# Editing an antibody Fv against a Rap1a immunity protein domain

The target is a Rap1a immunity protein domain-containing protein from Hyphobacterium, possibly just one domain of it.

Target sequence: MLTVLAAALSLTAQTAEFTHDPDLLSQYMVQACQVQQVGRNGATEAENLPFCTCLDGELASNASDELYRIFALGSQGAIGEDAQIDAAMAQAESQRIFLEMPAEEQAGVQPVLQSAVLACRDEAPVTTSAQ

Starting antibody Fv: VH: DVQLQESGPSLVKPSQTLSLTCSVTGDSITSDYWSWIRKFPGNRLEYMGFVGNRAYIIYNPSLKSRISITRDTSKNQYYLDLNSVTTEDTATYYCANYVGSYWGQGTLVTVSA VL: DIVLTQSPATLSVTPGNSVSLSCRASQSVKSRLHWYQQKSHESPRLLIKYASELESGIPSRFSGSGSGTDFTLSINSVETEDFGMYFCQQSLKKPRTFGGGTKLEIK

Backbone model:
């Protein structure tokens, strides 16, 4: 394995450039949700906006600021080429924050997400086969 | 330094489309999300919506699909179209970046027969 | 939509005195509440972000406090250039919404 690759994987040059601003993080959350939902339900990005806006609002309300940042940066990482920021670095930062959390807090991440999705299910677009 | 400038007609007839342009200088329009906000007579402010990269757009539901916000990256401009206006749409219209740190000077649009 | 209610609607003050302006949200906005000033014939100007963070270039006589549903903008020793409209704005849920404003006027 090349020494250059090992140095690049250190990621020391990739830290600390991402925003902490909750309003910019909200942009990241909603946009990424719209992109991801197209692949999940076949509706357009625009048709997914009510669900994604609801989901962002629920996470913003119920997650700590740090956990919200994990979700926002991670969501940008998950959409790759569609991301507004460097997706690989955003994923790495999100993972770094998550791995630094105590195990009890790590276990709480999924329930917060599941609760938000459930709260917003009635905002999801109607499937084309039913309408 | 980032500067925003609204332009467009100051008088629009009822039932027509109100169309405004925001010209952005000092930054690329692809570096931020861009908003339209309006101020009614009586000093009430309304956040109308914004446009982001890849044309991701959020509108205020109160505008009931009458609103369209678009952009042209080659001109470094973004636009507001508000359809089927009434006298209740008379307001000063502002463009601003998403977080609200930069604003245009505002343009008064009067809707009158 | 989250409704923001500002009070009082109008506040008369002699320059040199201190004032507090109230903003109440219809549901919790946590700390995602921002304050804008708008003087006559000017665009809105961001003063305070996230309830208490002073925006760069804003005089230190401005300060913000509160969280959840109740927020306060304080102006210590009001100066003549401070007269105008003050708006709160929430950014927790879409659409972003503004309060109805407080007019700060002389005397």
């Amino acid at each position: 394995m090349l020494t250059v690759l090992a140095a690049a994987l250190s990621l020391t040059a990739q830290t600390a450039e991402f925003t902490h601003d909750p309003d910019l993080l909200s942009q990241y959350m909603v946009q990424a949700c719209q992109v991801q939902q197209v692949g999940r339900n076949g509706a357009t990005e625009a048709e997914n906006l009510p669900f994604c806006t609801c989901l962002d609002g629920e996470l913003a309300s119920n997650a700590s600021d740090e956990l919200y940042r994990i979700f926002a940066l991670g969501s940008q990482g998950a959409i790759g080429e569609d991301a507004q920021i460097d997706a690989a670095m955003a994923q790495a930062e999100s993972q770094r924050i998550f791995l630094e959390m105590p195990a009890e807090e790590q276990a709480g991440v999924q329930p917060v997400l599941q609760s938000a999705v459930l709260a917003c299910r009635d905002e999801a677009p109607v499937t084309t086969s039913a309408q | 330094d980032v500067q925003l400038q609204e332009s467009g007609p100051s008088l629009v007839k009822p039932s027509q489309t109100l169309s405004l342009t925001c010209s952005v200088t000092g930054d690329s329009i692809t570096s931020d999300y861009w908003s339209w906000i309006r101020k009614f007579p009586g000093n009430r402010l309304e956040y109308m919506g914004f446009v982001g990269n890849r044309a991701y757009i959020i509108y205020n539901p109160s505008l009931k699909s009458r609103i369209s916000i678009t952009r042209d990256t080659s001109k470094n401009q973004y636009y507001l179209d508000l359809n089927s206006v009434t006298t209740e749409d008379t307001a000063t219209y502002y463009c601003a970046n998403y977080v609200g740190s930069y604003w245009g000077q505002g343009t008064l649009v009067t809707v009158s027969a | 939509d989250i409704v923001l209610t500002q009070s009082p609607a109008t506040l008369s003050v002699t320059p040199g005195n201190s004032v507090s302006l109230s903003c109440r949200a219809s549901q919790s906005v946590k700390s995602r509440l921002h304050w804008y000033q708008q003087k006559s014939h000017e665009s809105p100007r961001l003063l305070i972000k996230y309830a208490s963070e002073l925006e760069s270039g804003i005089p230190s006589r401005f300060s913000g406090s509160g969280s959840g549903t109740d927020f306060t903008l304080s102006i210590n020793s009001v100066e003549t250039e401070d007269f105008g409209m003050y708006f709160c704005q929430q950014s927790l849920k879409k659409p972003r919404t503004f309060g109805g404003g407080t007019k700060l006027e002389i005397k």

The site takes in a largely helical stretch from D21 to Q34, further helical surface from E45 to S61, and loop residues such as D82 and Q84. Antibody residues are prefixed H: for the heavy chain and L: for the light, numbered sequentially along each chain. Unprefixed residues belong to the target.

All structures and outcomes here are computed, not measured, and real binding may differ. Each variant is made from the running best and compared with it. At first that is the starting Fv, which the model cannot place reliably on the target.

## The loops around D23, Q27 and Q31

Q: Does H:N53Y + H:Y98T tend to improve or spoil predicted binding?

A: It tends to improve it, and the variant becomes the running best. The Fv now settles into a defined position. H:Y53 in CDR-H2 lies against Q31 and Q84, while H:T98 in CDR-H3 makes no lasting contact. A tyrosine ring offers glutamines a broader surface than asparagine does, though removing the bulky H:Y98 may also help.

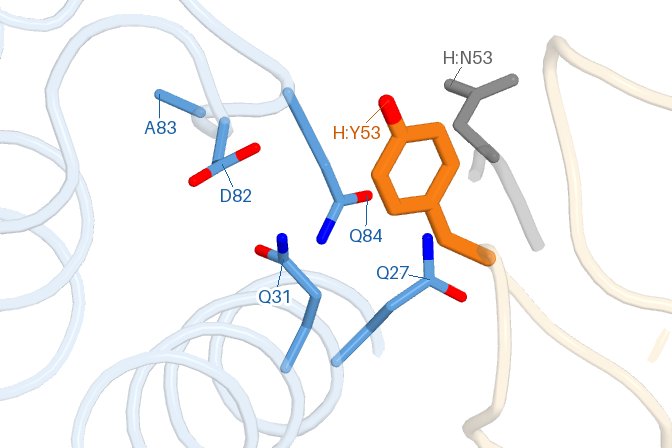
H:N53Y near Q27, Q31 and Q84, with the old side chain gray, the new one orange and target residues blue. Each close-up shows one of several predicted models, with close polar atoms joined by dashes; a bond that most other predictions lack is treated as absent in the text.

Q: Is H:Y33H + L:K94R predicted to be a stronger binder, a weaker one, or no different?

A: A much weaker one, with no dependable placement, so it is dropped. H:Y33 in CDR-H1 had rested on D23 and Q27 and hydrogen-bonded to the D23 backbone. L:K94 in CDR-L3 had a hydrogen bond to S26 and a salt bridge with D56. Histidine has a shorter reach than tyrosine, and arginine keeps the charge but has a larger tip. Either change could be responsible.

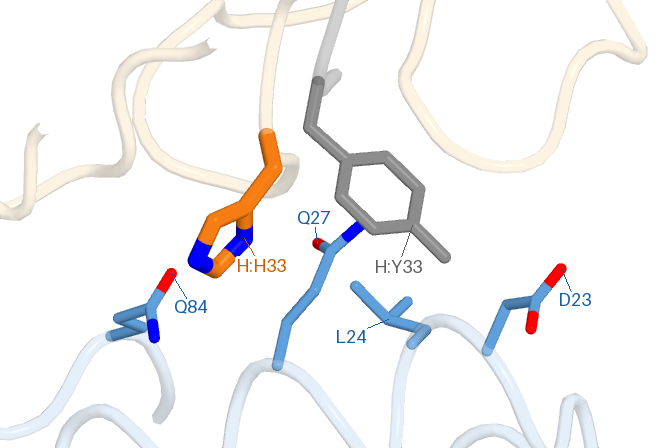
H:Y33H beside D23, L24 and Q27.

Q: What is the expected effect of H:I58Y + L:Y50K on binding?

A: It is expected to diminish binding greatly, and the running best stands. The variant finds no stable position. H:I58 in CDR-H2 had packed against L49 and T53, where a ring may be too large. L:Y50 in CDR-L2 had covered P22 and hydrogen-bonded to D21 and D23. Lysine might seem a good match for those aspartates, but it lacks a flat face to lay against proline.

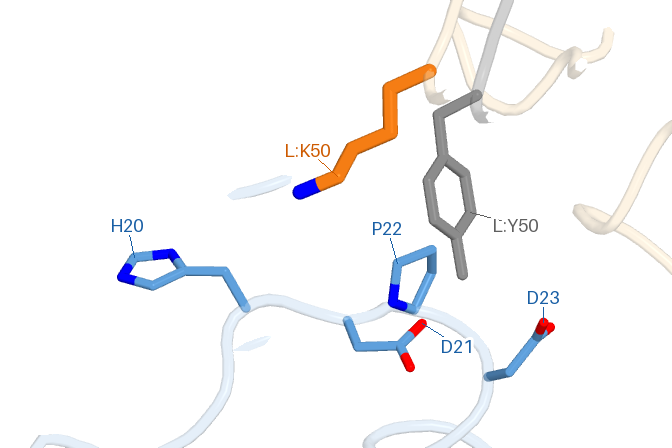
L:Y50K next to D21, P22 and D23.

Q: Is the H:T98P + L:K94H variant predicted to lose affinity?

A: No, it makes a large predicted gain and becomes the running best. H:P98 brushes D23, where threonine had no steady contact, and L:Y50 gains a hydrogen bond to the D23 backbone. L:H94 gives up the lysine's bonds to S26 and D56, so these are evidently dispensable. The contacts hardly explain so large a gain. Proline may stiffen CDR-H3 in a useful shape, but its effect is not isolated.

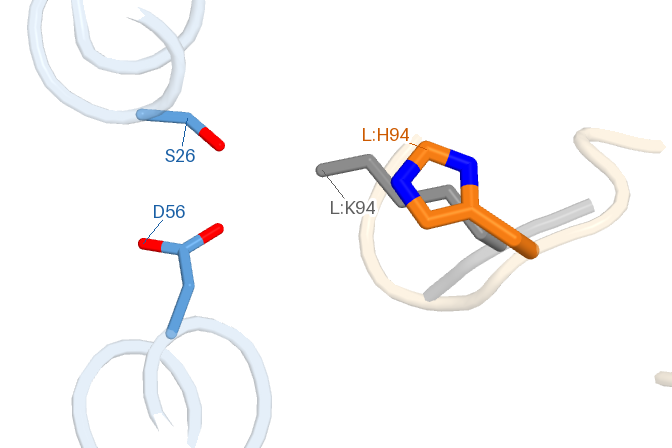
L:K94H with S26 and D56.

## The heavy chain along S26 to Q34

Q: In the model, does H:Y53D + H:Y56R improve or spoil binding?

A: It spoils it badly, leaving no reliable placement, and is discarded. H:Y53 had packed on Q27, Q31 and Q84, with a hydrogen bond from its backbone to Q27. H:Y56, also in CDR-H2, had lain across Q27, V30 and L49. Charged side chains are probably poor substitutes for rings on this uncharged surface, and aspartate may also be repelled by nearby D82.

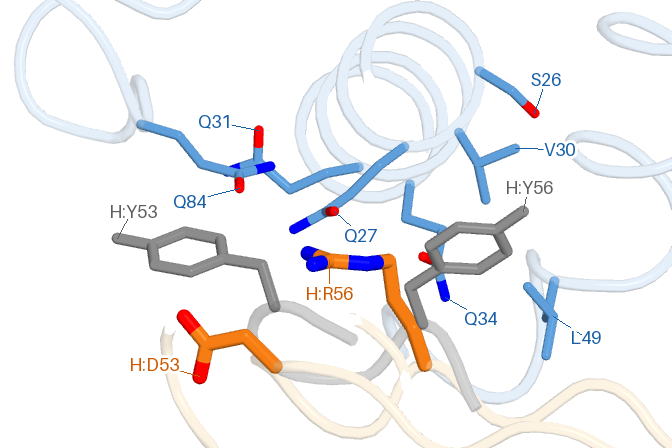
H:Y53D and H:Y56R among Q27, V30, Q31, L49 and Q84.

Q: Where does the prediction put H:Y33F + H:Y56A: stronger, weaker or unchanged?

A: Far weaker, so neither edit is kept. The Fv shifts on the target. H:F33 leaves D23 for Q27, Y28 and Q31, and H:A56 reaches only Q31. H:F50 picks up Q27 and H:Y53 picks up I79, but H:A55 loses its hold on Q34, E45 and A46. Removing a hydroxyl and a whole ring seems to let the heavy chain slide, and the new contacts do not compensate.

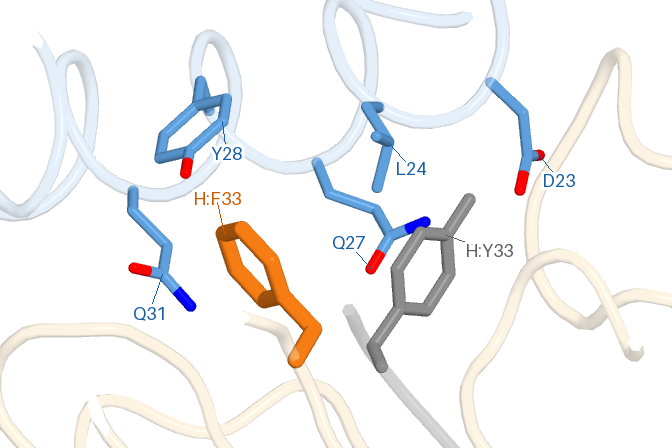
H:Y33F with D23, Q27, Y28 and Q31.

## The light chain beside P22 and D23

Q: What should L:R32I + L:R96N do to binding?

A: It is expected to reduce binding sharply, and the running best is unchanged. L:R32 in CDR-L1 had leaned on P22, and L:R96 in CDR-L3 had formed a salt bridge with D23. The Fv now docks differently, with L:I32 against V38 and L:N96 holding nothing steadily. Positive charge near this acidic patch plausibly helps orient the antibody.

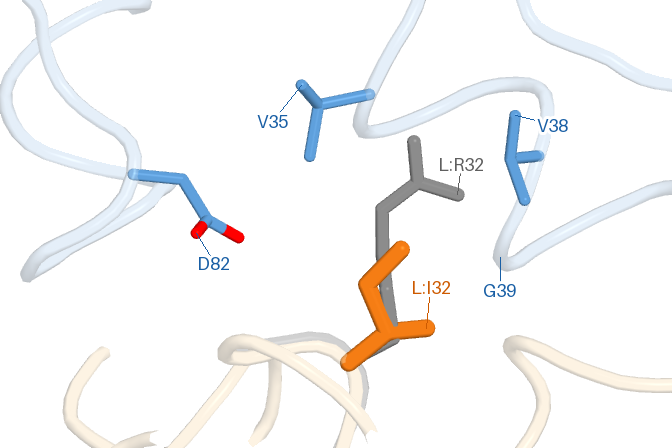
L:R32I near V35, V38 and G39, with the old binder laid onto the new pose.

Q: Does H:P98T + L:Y50V cost affinity in the model?

A: Yes, a great deal of predicted affinity is lost, along with any clear placement, and the variant is set aside. H:T98 undoes the proline that grazed D23. L:V50 has no hydroxyl for D21 or the D23 backbone, and less surface for P22. An earlier running best docked with H:T98, which casts suspicion on losing L:Y50, although reversing the proline may contribute too.

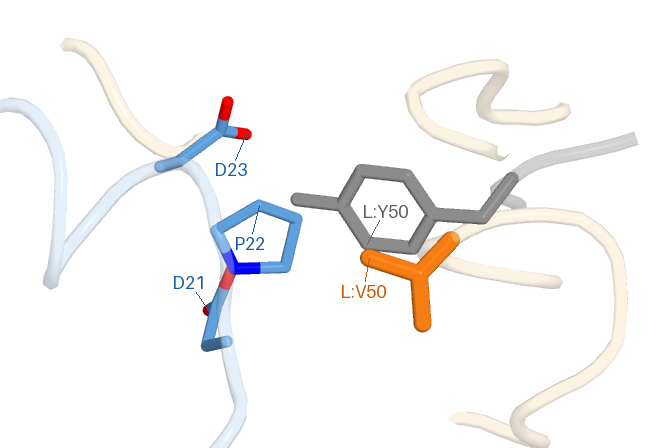
L:Y50V beside D21, P22 and D23.

## CDR-H2 and the surrounding loops

Q: Would H:R54L + L:K93G tend to help or harm modelled binding?

A: It tends to harm it severely and is not carried forward. The model can no longer place the Fv. H:R54 in CDR-H2 had made salt bridges with E45 and D82, which leucine cannot form. L:K93 in CDR-L3 had only skimmed G57, E58 and S61, but glycine removes its charge and may loosen the loop. Both edits reduce the attraction to an acidic target.

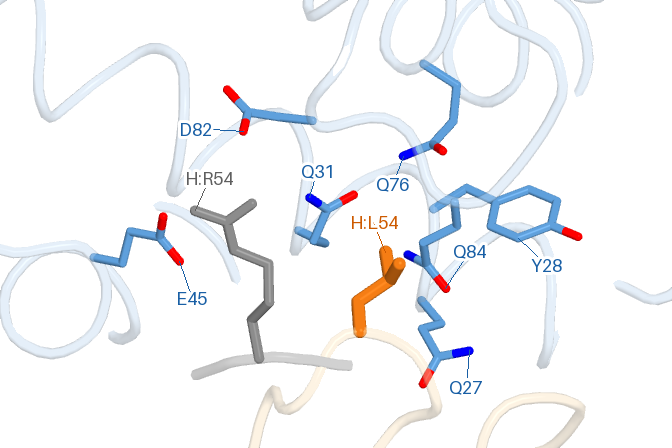
H:R54L near E45 and D82, with the variant laid onto the earlier design's pose.

Q: Does H:I57R + L:K93Y come out as a stronger predicted binder, a weaker one, or the same?

A: A far weaker one, without a settled position, so the running best remains. H:I57 in CDR-H2 had only a glancing contact with L49, and L:K93 was similarly peripheral. Such faint contacts do not explain the result. Arginine may disturb CDR-H2, or the lysine's charge near E58 may matter more than it appears to.

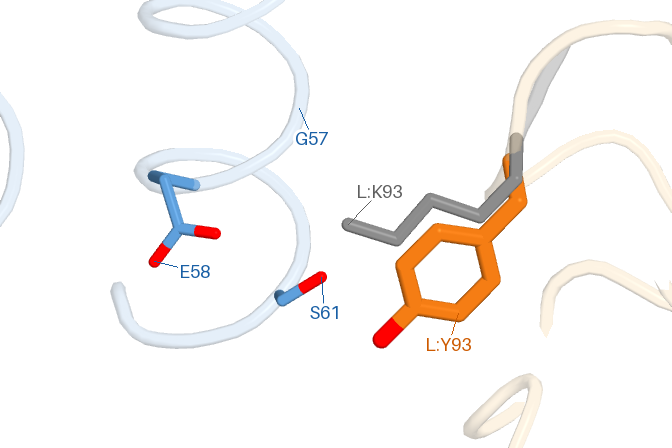
L:K93Y near G57, E58 and S61, with the variant laid onto the earlier design's pose.

Q: What effect on binding is expected from H:Y33L + H:G52S?

A: Binding is expected to fall steeply, and both edits are dropped. No dependable complex emerges. Leucine cannot reproduce the ring contacts of H:Y33 with D23 and Q27, or its hydrogen bond. H:G52 in CDR-H2 had just reached Q27, and even a small side chain there could crowd the interface or strain the loop.

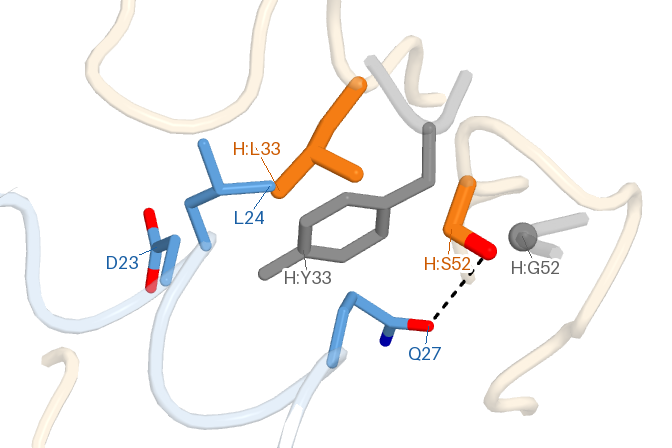
H:Y33L and H:G52S with D23, L24 and Q27.

Q: Is H:Y53D + H:R54L predicted to give up affinity?

A: Yes, a large predicted loss, again with no trustworthy placement, and the running best holds. The variant removes both the ring lying on Q27, Q31 and Q84 and the charge paired with E45 and D82. Each edit has already fared poorly with another partner, which suggests that both original residues matter, though neither edit is tested alone.

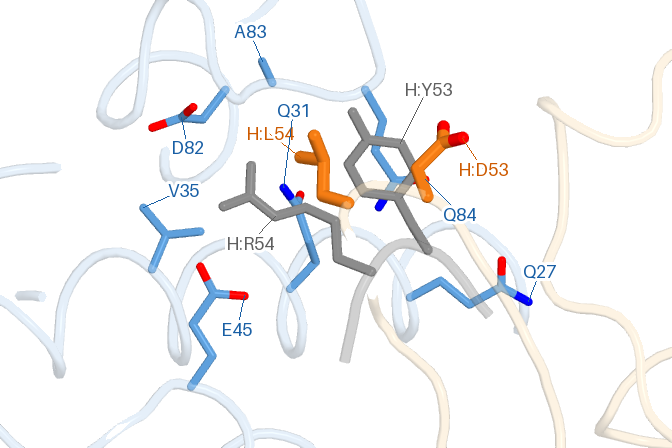
H:Y53D and H:R54L among Q27, Q31, E45, D82 and Q84.

## The heavy chain from D21 across to T53

Q: Does H:D32Y + H:Y33P tend to improve or spoil binding in the prediction?

A: It improves it greatly and becomes the running best. H:D32 in CDR-H1 had scarcely met L24 and Q27, whereas H:Y32 packs on D21 and L24 and hydrogen-bonds to D21. H:P33 keeps contact with Q27 but gives up D23, so the old tyrosine's hydrogen bond is not essential here.

Elsewhere, H:Y56 trades L49 for S26, H:V99 leaves D23, and L:Y50 loses its bond to D21. Replacing a negative charge near the target's aspartates with a ring probably helps, and proline may brace the loop, but the credit cannot be divided.

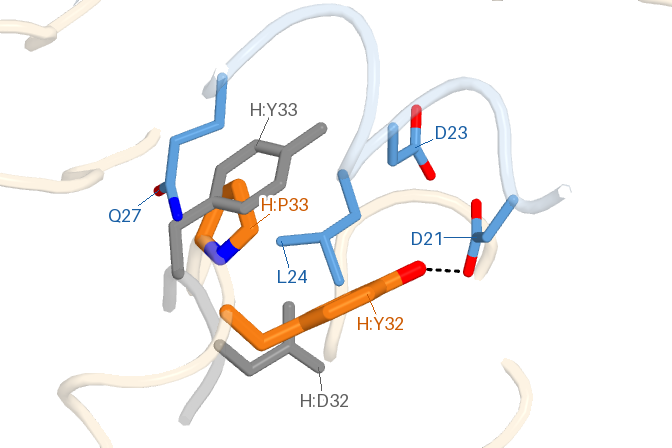
H:D32Y and H:Y33P with D21, D23, L24 and Q27.

Q: Is H:P33F + H:I58L modelled as stronger, weaker or unchanged?

A: Much weaker, and it is not kept. H:F33 sits on D23, whereas proline had sat on Q27. H:L58 touches L49 as well as T53, and H:Y56 regains L49 and swaps its packing on S26 for a hydrogen bond. These contacts look no poorer and do not explain the drop. Loop shape may count for more, or the ring may fit badly beside H:Y32.

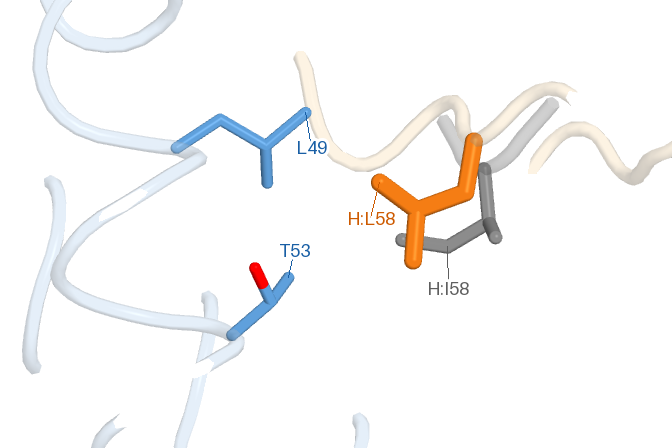
H:I58L with L49 and T53.

## The whole interface

The overall best carries H:D32Y + H:Y33P + H:N53Y + H:Y98P + L:K94H. It is predicted to bind far better than the start, with a confidently modelled interface.

Final sequence: VH: DVQLQESGPSLVKPSQTLSLTCSVTGDSITSYPWSWIRKFPGNRLEYMGFVGYRAYIIYNPSLKSRISITRDTSKNQYYLDLNSVTTEDTATYYCANPVGSYWGQGTLVTVSA VL: DIVLTQSPATLSVTPGNSVSLSCRASQSVKSRLHWYQQKSHESPRLLIKYASELESGIPSRFSGSGSGTDFTLSINSVETEDFGMYFCQQSLKHPRTFGGGTKLEIK

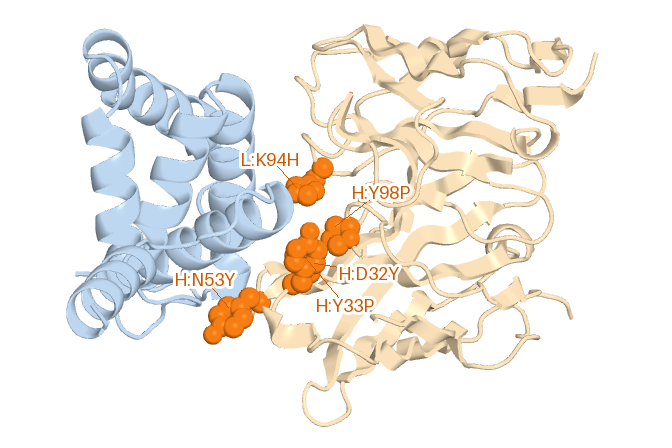
The whole final complex, with the target pale blue, the binder pale orange and side chains that differ from the start as orange spheres.

The predictions favor tyrosines along the D21 to Q34 stretch: H:Y32 at D21 and L24, H:Y53 at Q27, Q31 and Q84, H:Y56 at S26, Q27 and V30, and L:Y50 at P22. They also favor compact prolines, H:P33 against Q27 and H:P98 against D23, with H:I58 resting on T53.

Positive side chains are favored where they meet acidic partners: H:R54 with E45 and D82, L:R96 with D23, and L:K93, which now forms a salt bridge with E58 and a hydrogen bond to S61. L:R32 lies on P22. H:A55 at Q34, E45 and A46, and L:K30 and L:L92 around A60, complete the interface but are never varied.

The predictions argue against removing those paired charges, replacing the interface tyrosines with small or charged residues, and putting histidine, leucine or phenylalanine at heavy position 33. Because every variant pairs two edits, these preferences are inferences from combinations.